The surface covered by this binder was the open face of a beta sheet in the KH-like domain of the GTPase Der from Rhodopirellula baltica, together with a neighbouring helix and several loops. Aromatic and aliphatic side chains lay in the middle, and arginines and a lysine lined the rim.

The target had this sequence: SRVSTGELNRILRAAIEQHPPAMYQGRRPKIFYATQVSTEPPTVVVMCSDPKALTHDYQRYLIGWMRDHLPFGEVPIKLYMQQRS

The starting design was a helical minibinder of 93 residues: MKLKLFKLNKKQKKAFKKFKKTQKKKVKNRLKAIKKKYKEDGSDIDLLQYKAMKKFADDLFDFVEKNEDKDYISEDIYEFIDEVLEMFDEVLE

Computed backbone of the complex, before any changes:
Amino acid sequence: SRVSTGELNRILRAAIEQHPPAMYQGRRPKIFYATQVSTEPPTVVVMCSDPKALTHDYQRYLIGWMRDHLPFGEVPIKLYMQQRS
Amino acid sequence: MKLKLFKLNKKQKKAFKKFKKTQKKKVKNRLKAIKKKYKEDGSDIDLLQYKAMKKFADDLFDFVEKNEDKDYISEDIYEFIDEVLEMFDEVLE
Repeated sequence: SRVSTGELNRILRAAIEQHPPAMYQGRRPKIFYATQVSTEPPTVVVMCSDPKALTHDYQRYLIGWMRDHLPFGEVPIKLYMQQRS
Repeated sequence: MKLKLFKLNKKQKKAFKKFKKTQKKKVKNRLKAIKKKYKEDGSDIDLLQYKAMKKFADDLFDFVEKNEDKDYISEDIYEFIDEVLEMFDEVLE
């Protein structure tokens, strides 16, 4: 399945508002937006300031949120964090 | 998200308005190129869109680091992000 970029980001921002990422080395990581880059399996790339600050536990939280609120079904959801080039 | 811009002076607000105008033009041109390429040979539209979104993210990061050196991304910036994301969604129609 594919979702619109607007719907994806509306759902992800709700997740971040509900449970913001923790401070890392005195700064809170910034999450700009996400895009879906594949459908089989659903694959989402998150553009952020510091992927290291977005822990595996936080990424698991985001994946669970996406599974609960987006029509990706029961297949694995792949999530990647992408920083400035 | 309910985060707000830290207090921008008049110069910073002017810089943001100029940044928005430039980015909308860049994004429109990239989307035209993607649409043309996809029509010509059925190129992987997801990859082309990802590359364009990555370039927008790089420019956005540079603007935020220069002008919003706080822990937050402002609501005004998220509103602009939403506007640009809507432009990308129109290509997928």

The structures and binding effects here all came from a prediction model, so they are best taken as plausible guesses, none of them measured.

At the start, the binder's second helix lay across the sheet, with M53, F56, A57 and L60 around the target's Y33, and L60, F61 and V64 against its F32. The following loop reached target K30, while the third helix met the target's helix. Each new design was made from the best so far, the working design, and compared with it.

The first design combined D46M, F61Y and I73P, and the result was a large predicted loss. Originally, D46 formed a salt bridge with target R2, F61 touched target F32, S49 and R84, and I73 rested against target K30 and F32. Afterwards the binder could not be placed reliably. Proline may have distorted the loop by restricting its backbone, but the edits were not separated.

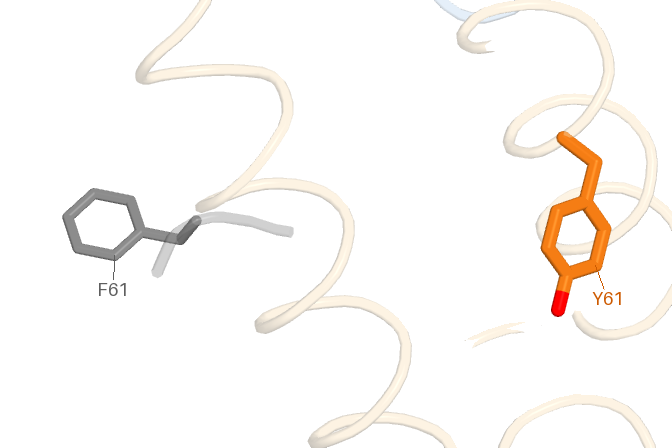
F61Y is shown with the old binder laid onto the new pose, the old side chain gray and the new one orange, and no target residue (blue in the close-ups) near enough to draw. The close-ups each come from a single predicted structure, whose polar contacts are dashed; the text counts only contacts that most of the models share.

Next came D58N, F61Y and V64S, all in the second helix, for a slight predicted gain. N58 stayed against target R84 but gave up the salt bridge, along with the hydrogen bonds to target S85. Y61 kept the phenylalanine's partners. S64 still touched target F32 and now hydrogen-bonded to K30, so a small polar group may have suited this border between ring and charge. All three edits entered the working design.

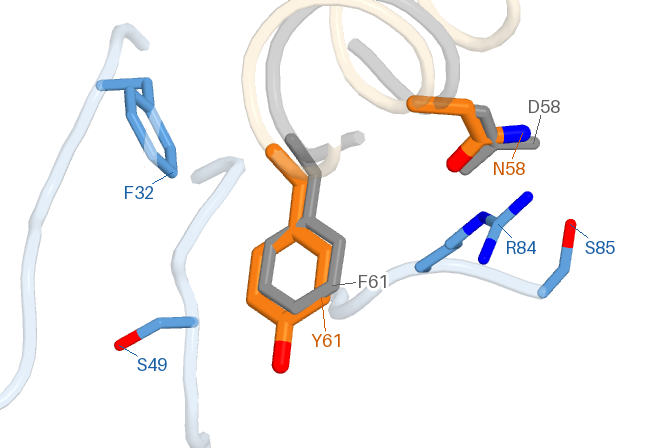
F61Y and D58N appear beside target F32, S49, R84 and S85.

With M53T, K54M and N58Q, the binder was less likely to bind, by the model. T53 kept the methionine's contacts with target Y33 and T35, and M54 settled against target M47 and S85, which the lysine had only grazed. Q58 hydrogen-bonded to S85, but both it and binder Y61 ceased to rest on target R84. That loosening may have outweighed the new contacts.

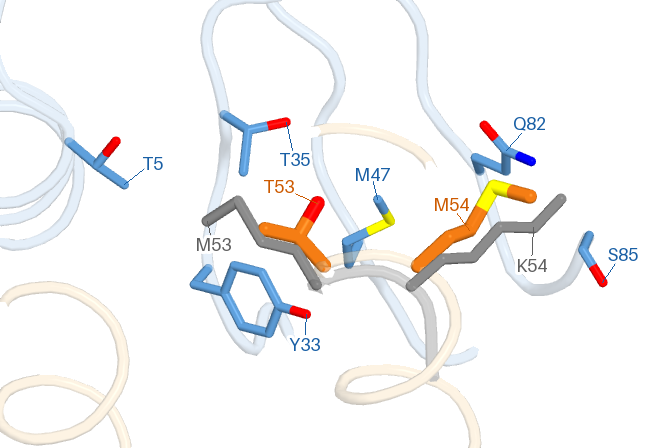
M53T and K54M are drawn with target Y33, T35, M47, Q82 and S85.

D46G, Q49I and N58D together left predicted affinity about where it was. Glycine gave up the salt bridge to target R2, and position 49 had no lasting contact before or after. D58 recovered its salt bridge to target R84 and its hydrogen bonds to S85. The changes may have cancelled, or neither may have mattered much, and the edits were dropped.

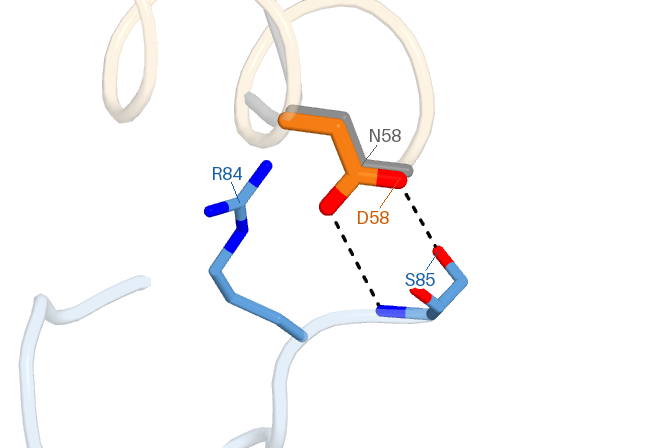
N58D is shown next to target R84 and S85.

The pair L60V and Y72S brought neither a predicted gain nor a loss. The shorter valine held on to target F32 but no longer reached Y33. In the loop, S72 only brushed target K30, to which the tyrosine's backbone had hydrogen-bonded. Both trims seemed tolerable, though the working design stayed as it was.

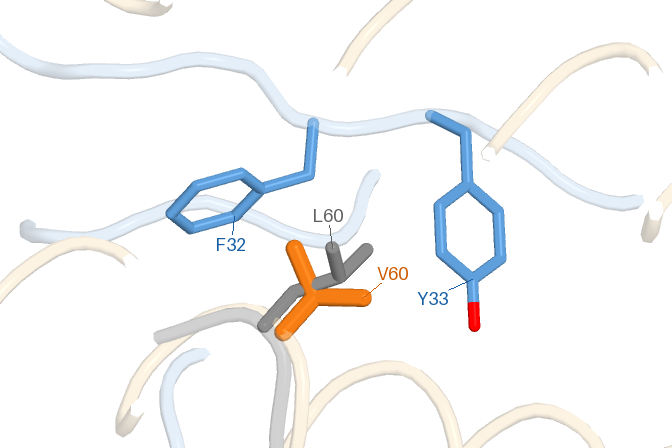
L60V appears with target F32 and Y33.

M1Q with A57G was expected to enhance affinity slightly. The binder's first residue made only glancing contact in either form. G57 lost the alanine's packing against target Y33 and M47 but kept the backbone hydrogen bond to Y33, while binder K54 regained contacts with target Q82 and S85. Perhaps removing a methyl group let the helix settle differently over the tyrosine, although glycine was not tested alone. Both edits were carried forward.

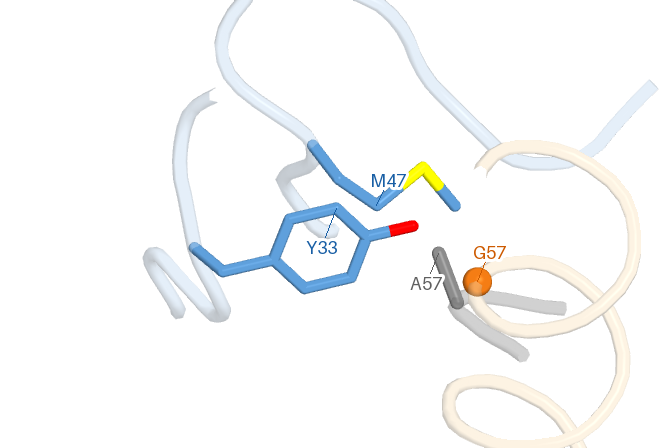
A57G is drawn beside target Y33 and M47.

Then N67Y and D71N made the binder more likely to bind, by the model. Position 67, late in the second helix, had no stable target contact as either residue. N71 in the loop lay against target R28 and hydrogen-bonded to its backbone, just as the aspartate had. The contacts therefore did not explain the gain. Both edits joined the working design.

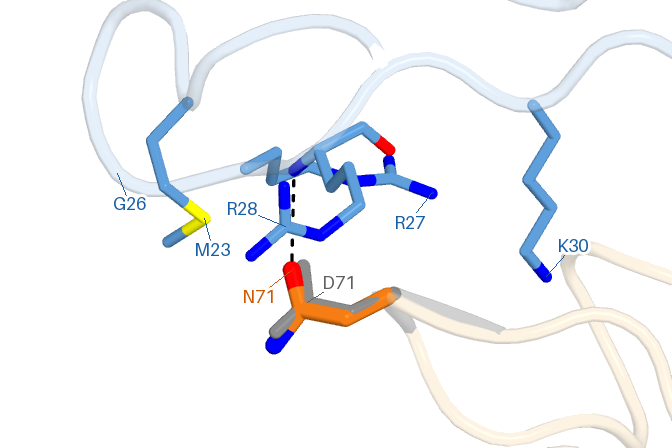
D71N is shown among target M23, G26, R27, R28 and K30.

For F56I and D89L, the prediction was essentially unchanged. I56 lost the ring's contact with target Y33. In the third helix, L89 lost the aspartate's contacts with target S4, T5 and G6, including hydrogen bonds to the backbone at the start of the target's helix. Aspartate is a natural partner for such a helix end, yet it appeared dispensable here. Neither edit was kept.

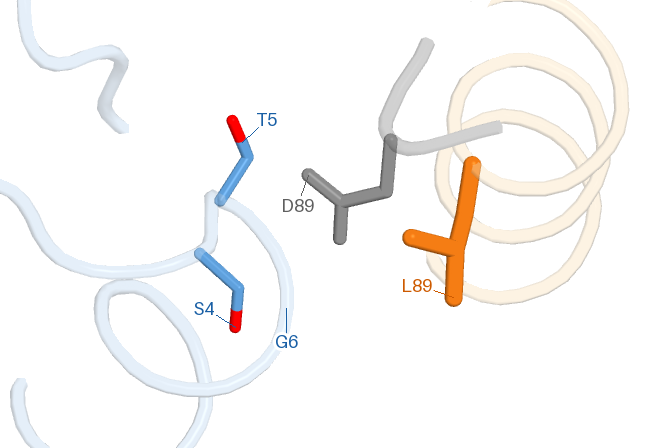
D89L appears with target S4, T5 and G6.

The design carrying D46M, Q49F and Y72S gave a predicted gain. D46 had paired with target R2 and touched V37, whereas M46 spread along R2, Q36, V37, S38 and T39, as a flexible nonpolar chain can. F49 only skimmed the target, and the backbone of S72 hydrogen-bonded to target K30, which the tyrosine had by then scarcely touched. The methionine made the most visible change, but that did not establish it as the cause. This became the working design.

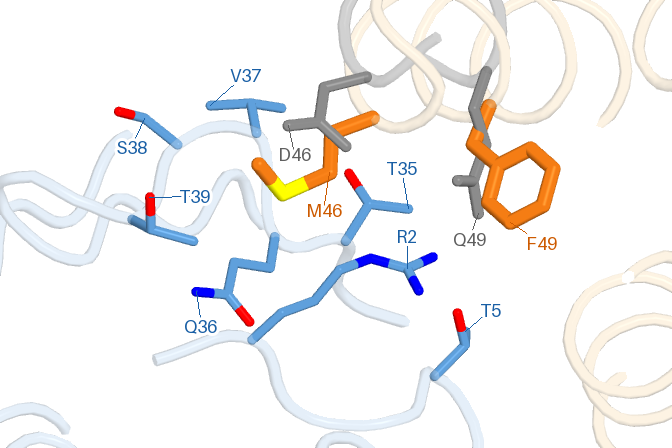
D46M and Q49F are drawn with target R2, T5 and the stretch from T35 to T39.

Y61E and K70L were expected to reduce affinity. E61 left target S49, touched F32, and formed a salt bridge with R84 and a hydrogen bond to its backbone. L70 exchanged packing against target R27 for a backbone hydrogen bond. Meanwhile binder D62 lost its packing on R84. Neighbouring acids may have competed for that arginine, or the aromatic ring may have been missed, and the pair was set aside.

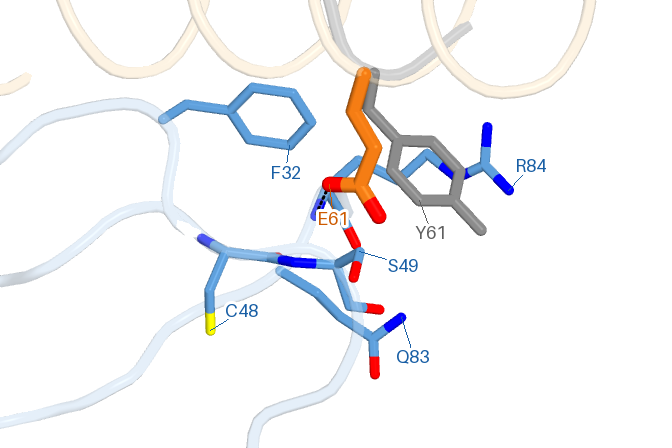
Y61E is shown with target F32, S49, Q83 and R84.

When M46D was combined with I73V, the binder was about as likely to bind as before, by the model. D46 traded the methionine's broad contact for the old salt bridge to target R2, still touching V37, and V73 kept the isoleucine's contacts with target K30 and F32. This cautioned against crediting methionine alone for the earlier gain. The working design retained M46 and I73.

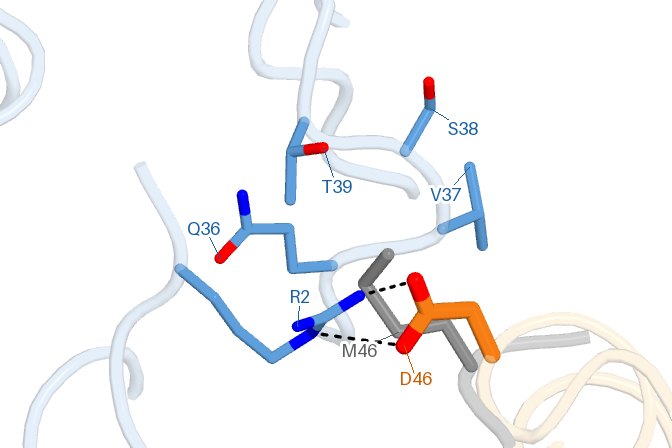
M46D appears beside target R2 and Q36 through T39.

D62Q and S64K produced a large predicted loss. Q62 still lay against target R84 but could not form the salt bridge. K64 still touched target F32, but lost the serine's hydrogen bond to K30 and brought a positive charge near that lysine. Removing an acid and adding a base probably suited this positive rim poorly, though each edit's share was unknown. Both were discarded.

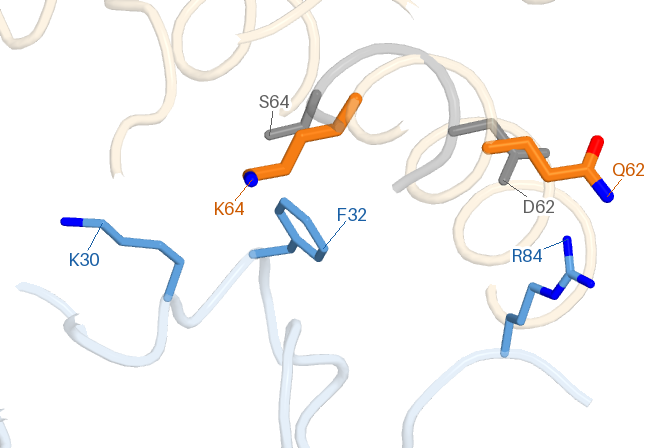
S64K and D62Q are drawn with target K30, F32 and R84.

K39E, L60V and E93Q were expected to leave affinity much the same. Position 39 in the first helix and position 93 at the chain's end made no persistent target contact before or after. V60 again kept target F32 and let go of Y33, with no evident cost. None of these was adopted.

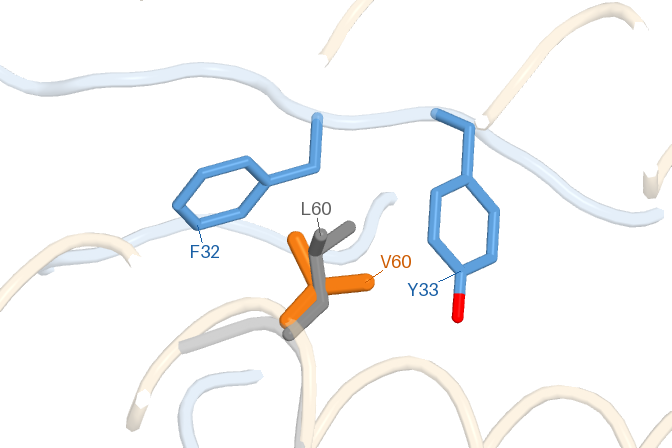
L60V is shown alongside target F32 and Y33.

After L60T and S72Q, predicted binding hardly moved. Threonine, like valine, touched target F32 without reaching Y33, suggesting that position 60 could accept a smaller and somewhat polar side chain. Q72 lost the serine's backbone hydrogen bond to target K30 and only grazed it. The working design stood.

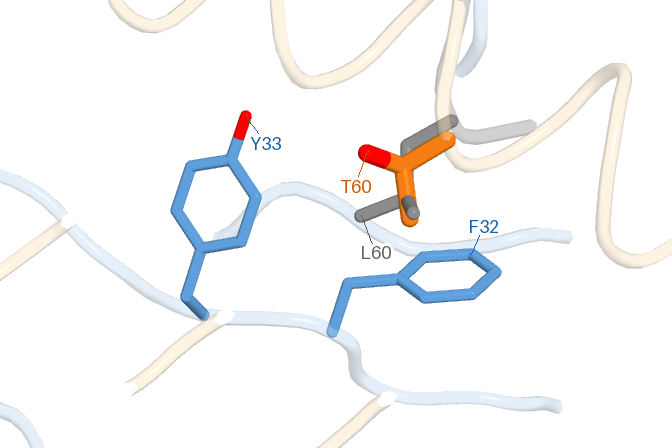
L60T appears with target F32 and Y33.

With N71D and D89T, the binder was far less likely to bind, by the model. N71 had hydrogen-bonded to the backbone of target R28, and D89 to that of T5 and G6. The edited binder had no dependable placement, so its contacts could not be read. Aspartate at 71 and leucine at 89 had each been accommodated earlier, which left the size of this loss unexplained. The edits were rejected.

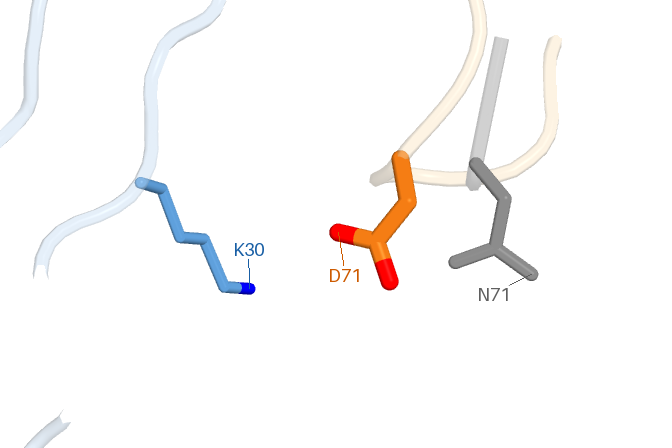
N71D is drawn near target K30, with the old binder laid onto the new pose.

Q1M with L60V made no appreciable difference to predicted affinity. The first residue still only brushed the target around P20, and V60 once more touched target F32 without Y33. Neither position seemed demanding among the residues tried, and neither edit was kept.

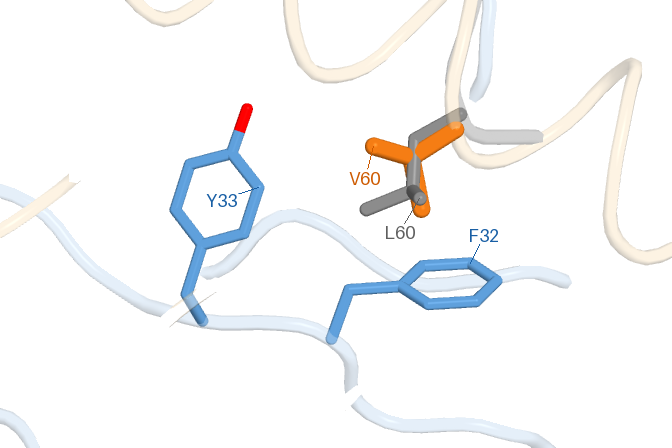
L60V is shown against target F32 and Y33.

The best design overall was thus the one that introduced D46M, Q49F and Y72S, on top of M1Q, A57G, D58N, F61Y, V64S, N67Y and D71N. It represented a large predicted gain over the start, with a confidently modelled interface.

Its sequence was: QKLKLFKLNKKQKKAFKKFKKTQKKKVKNRLKAIKKKYKEDGSDIMLLFYKAMKKFGNDLYDFSEKYEDKNSISEDIYEFIDEVLEMFDEVLE

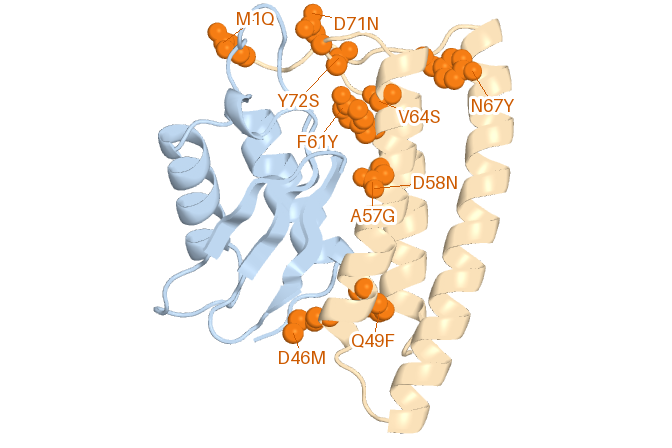
The whole final complex is shown with the target pale blue, the binder pale orange and the side chains that differ from the start as orange spheres.

So what did this target want from a binder? At the centre, the predictions favored nonpolar cover for target F32 and Y33, supplied by binder M53, F56, L60, I73 and I81, with a very small residue at 57 whose backbone hydrogen-bonded to Y33. Binder Y50 extended the cover to target V37 and V45. There was some latitude, since 60 accepted valine or threonine, 73 accepted valine, and 46 accepted methionine or aspartate.

Around the positive rim, the predictions favored acids and small neutral polar groups: binder D62 at target R84, D82 at R13, S64 at K30 and N71 at the backbone of R28. An aromatic residue at 61 lay against R84 as well. Binder D89 met the start of the target's helix, although one design did as well without it.

The changes to avoid, by the model, were removing the acid at 62 while adding a base at 64, pairing aspartate at 71 with threonine at 89, and probably putting proline at 73. Designs that loosened packing on target R84 also fared worse, even when a new salt bridge appeared. Because every edit came with others, these preferences were firmer for the combinations than for any single residue.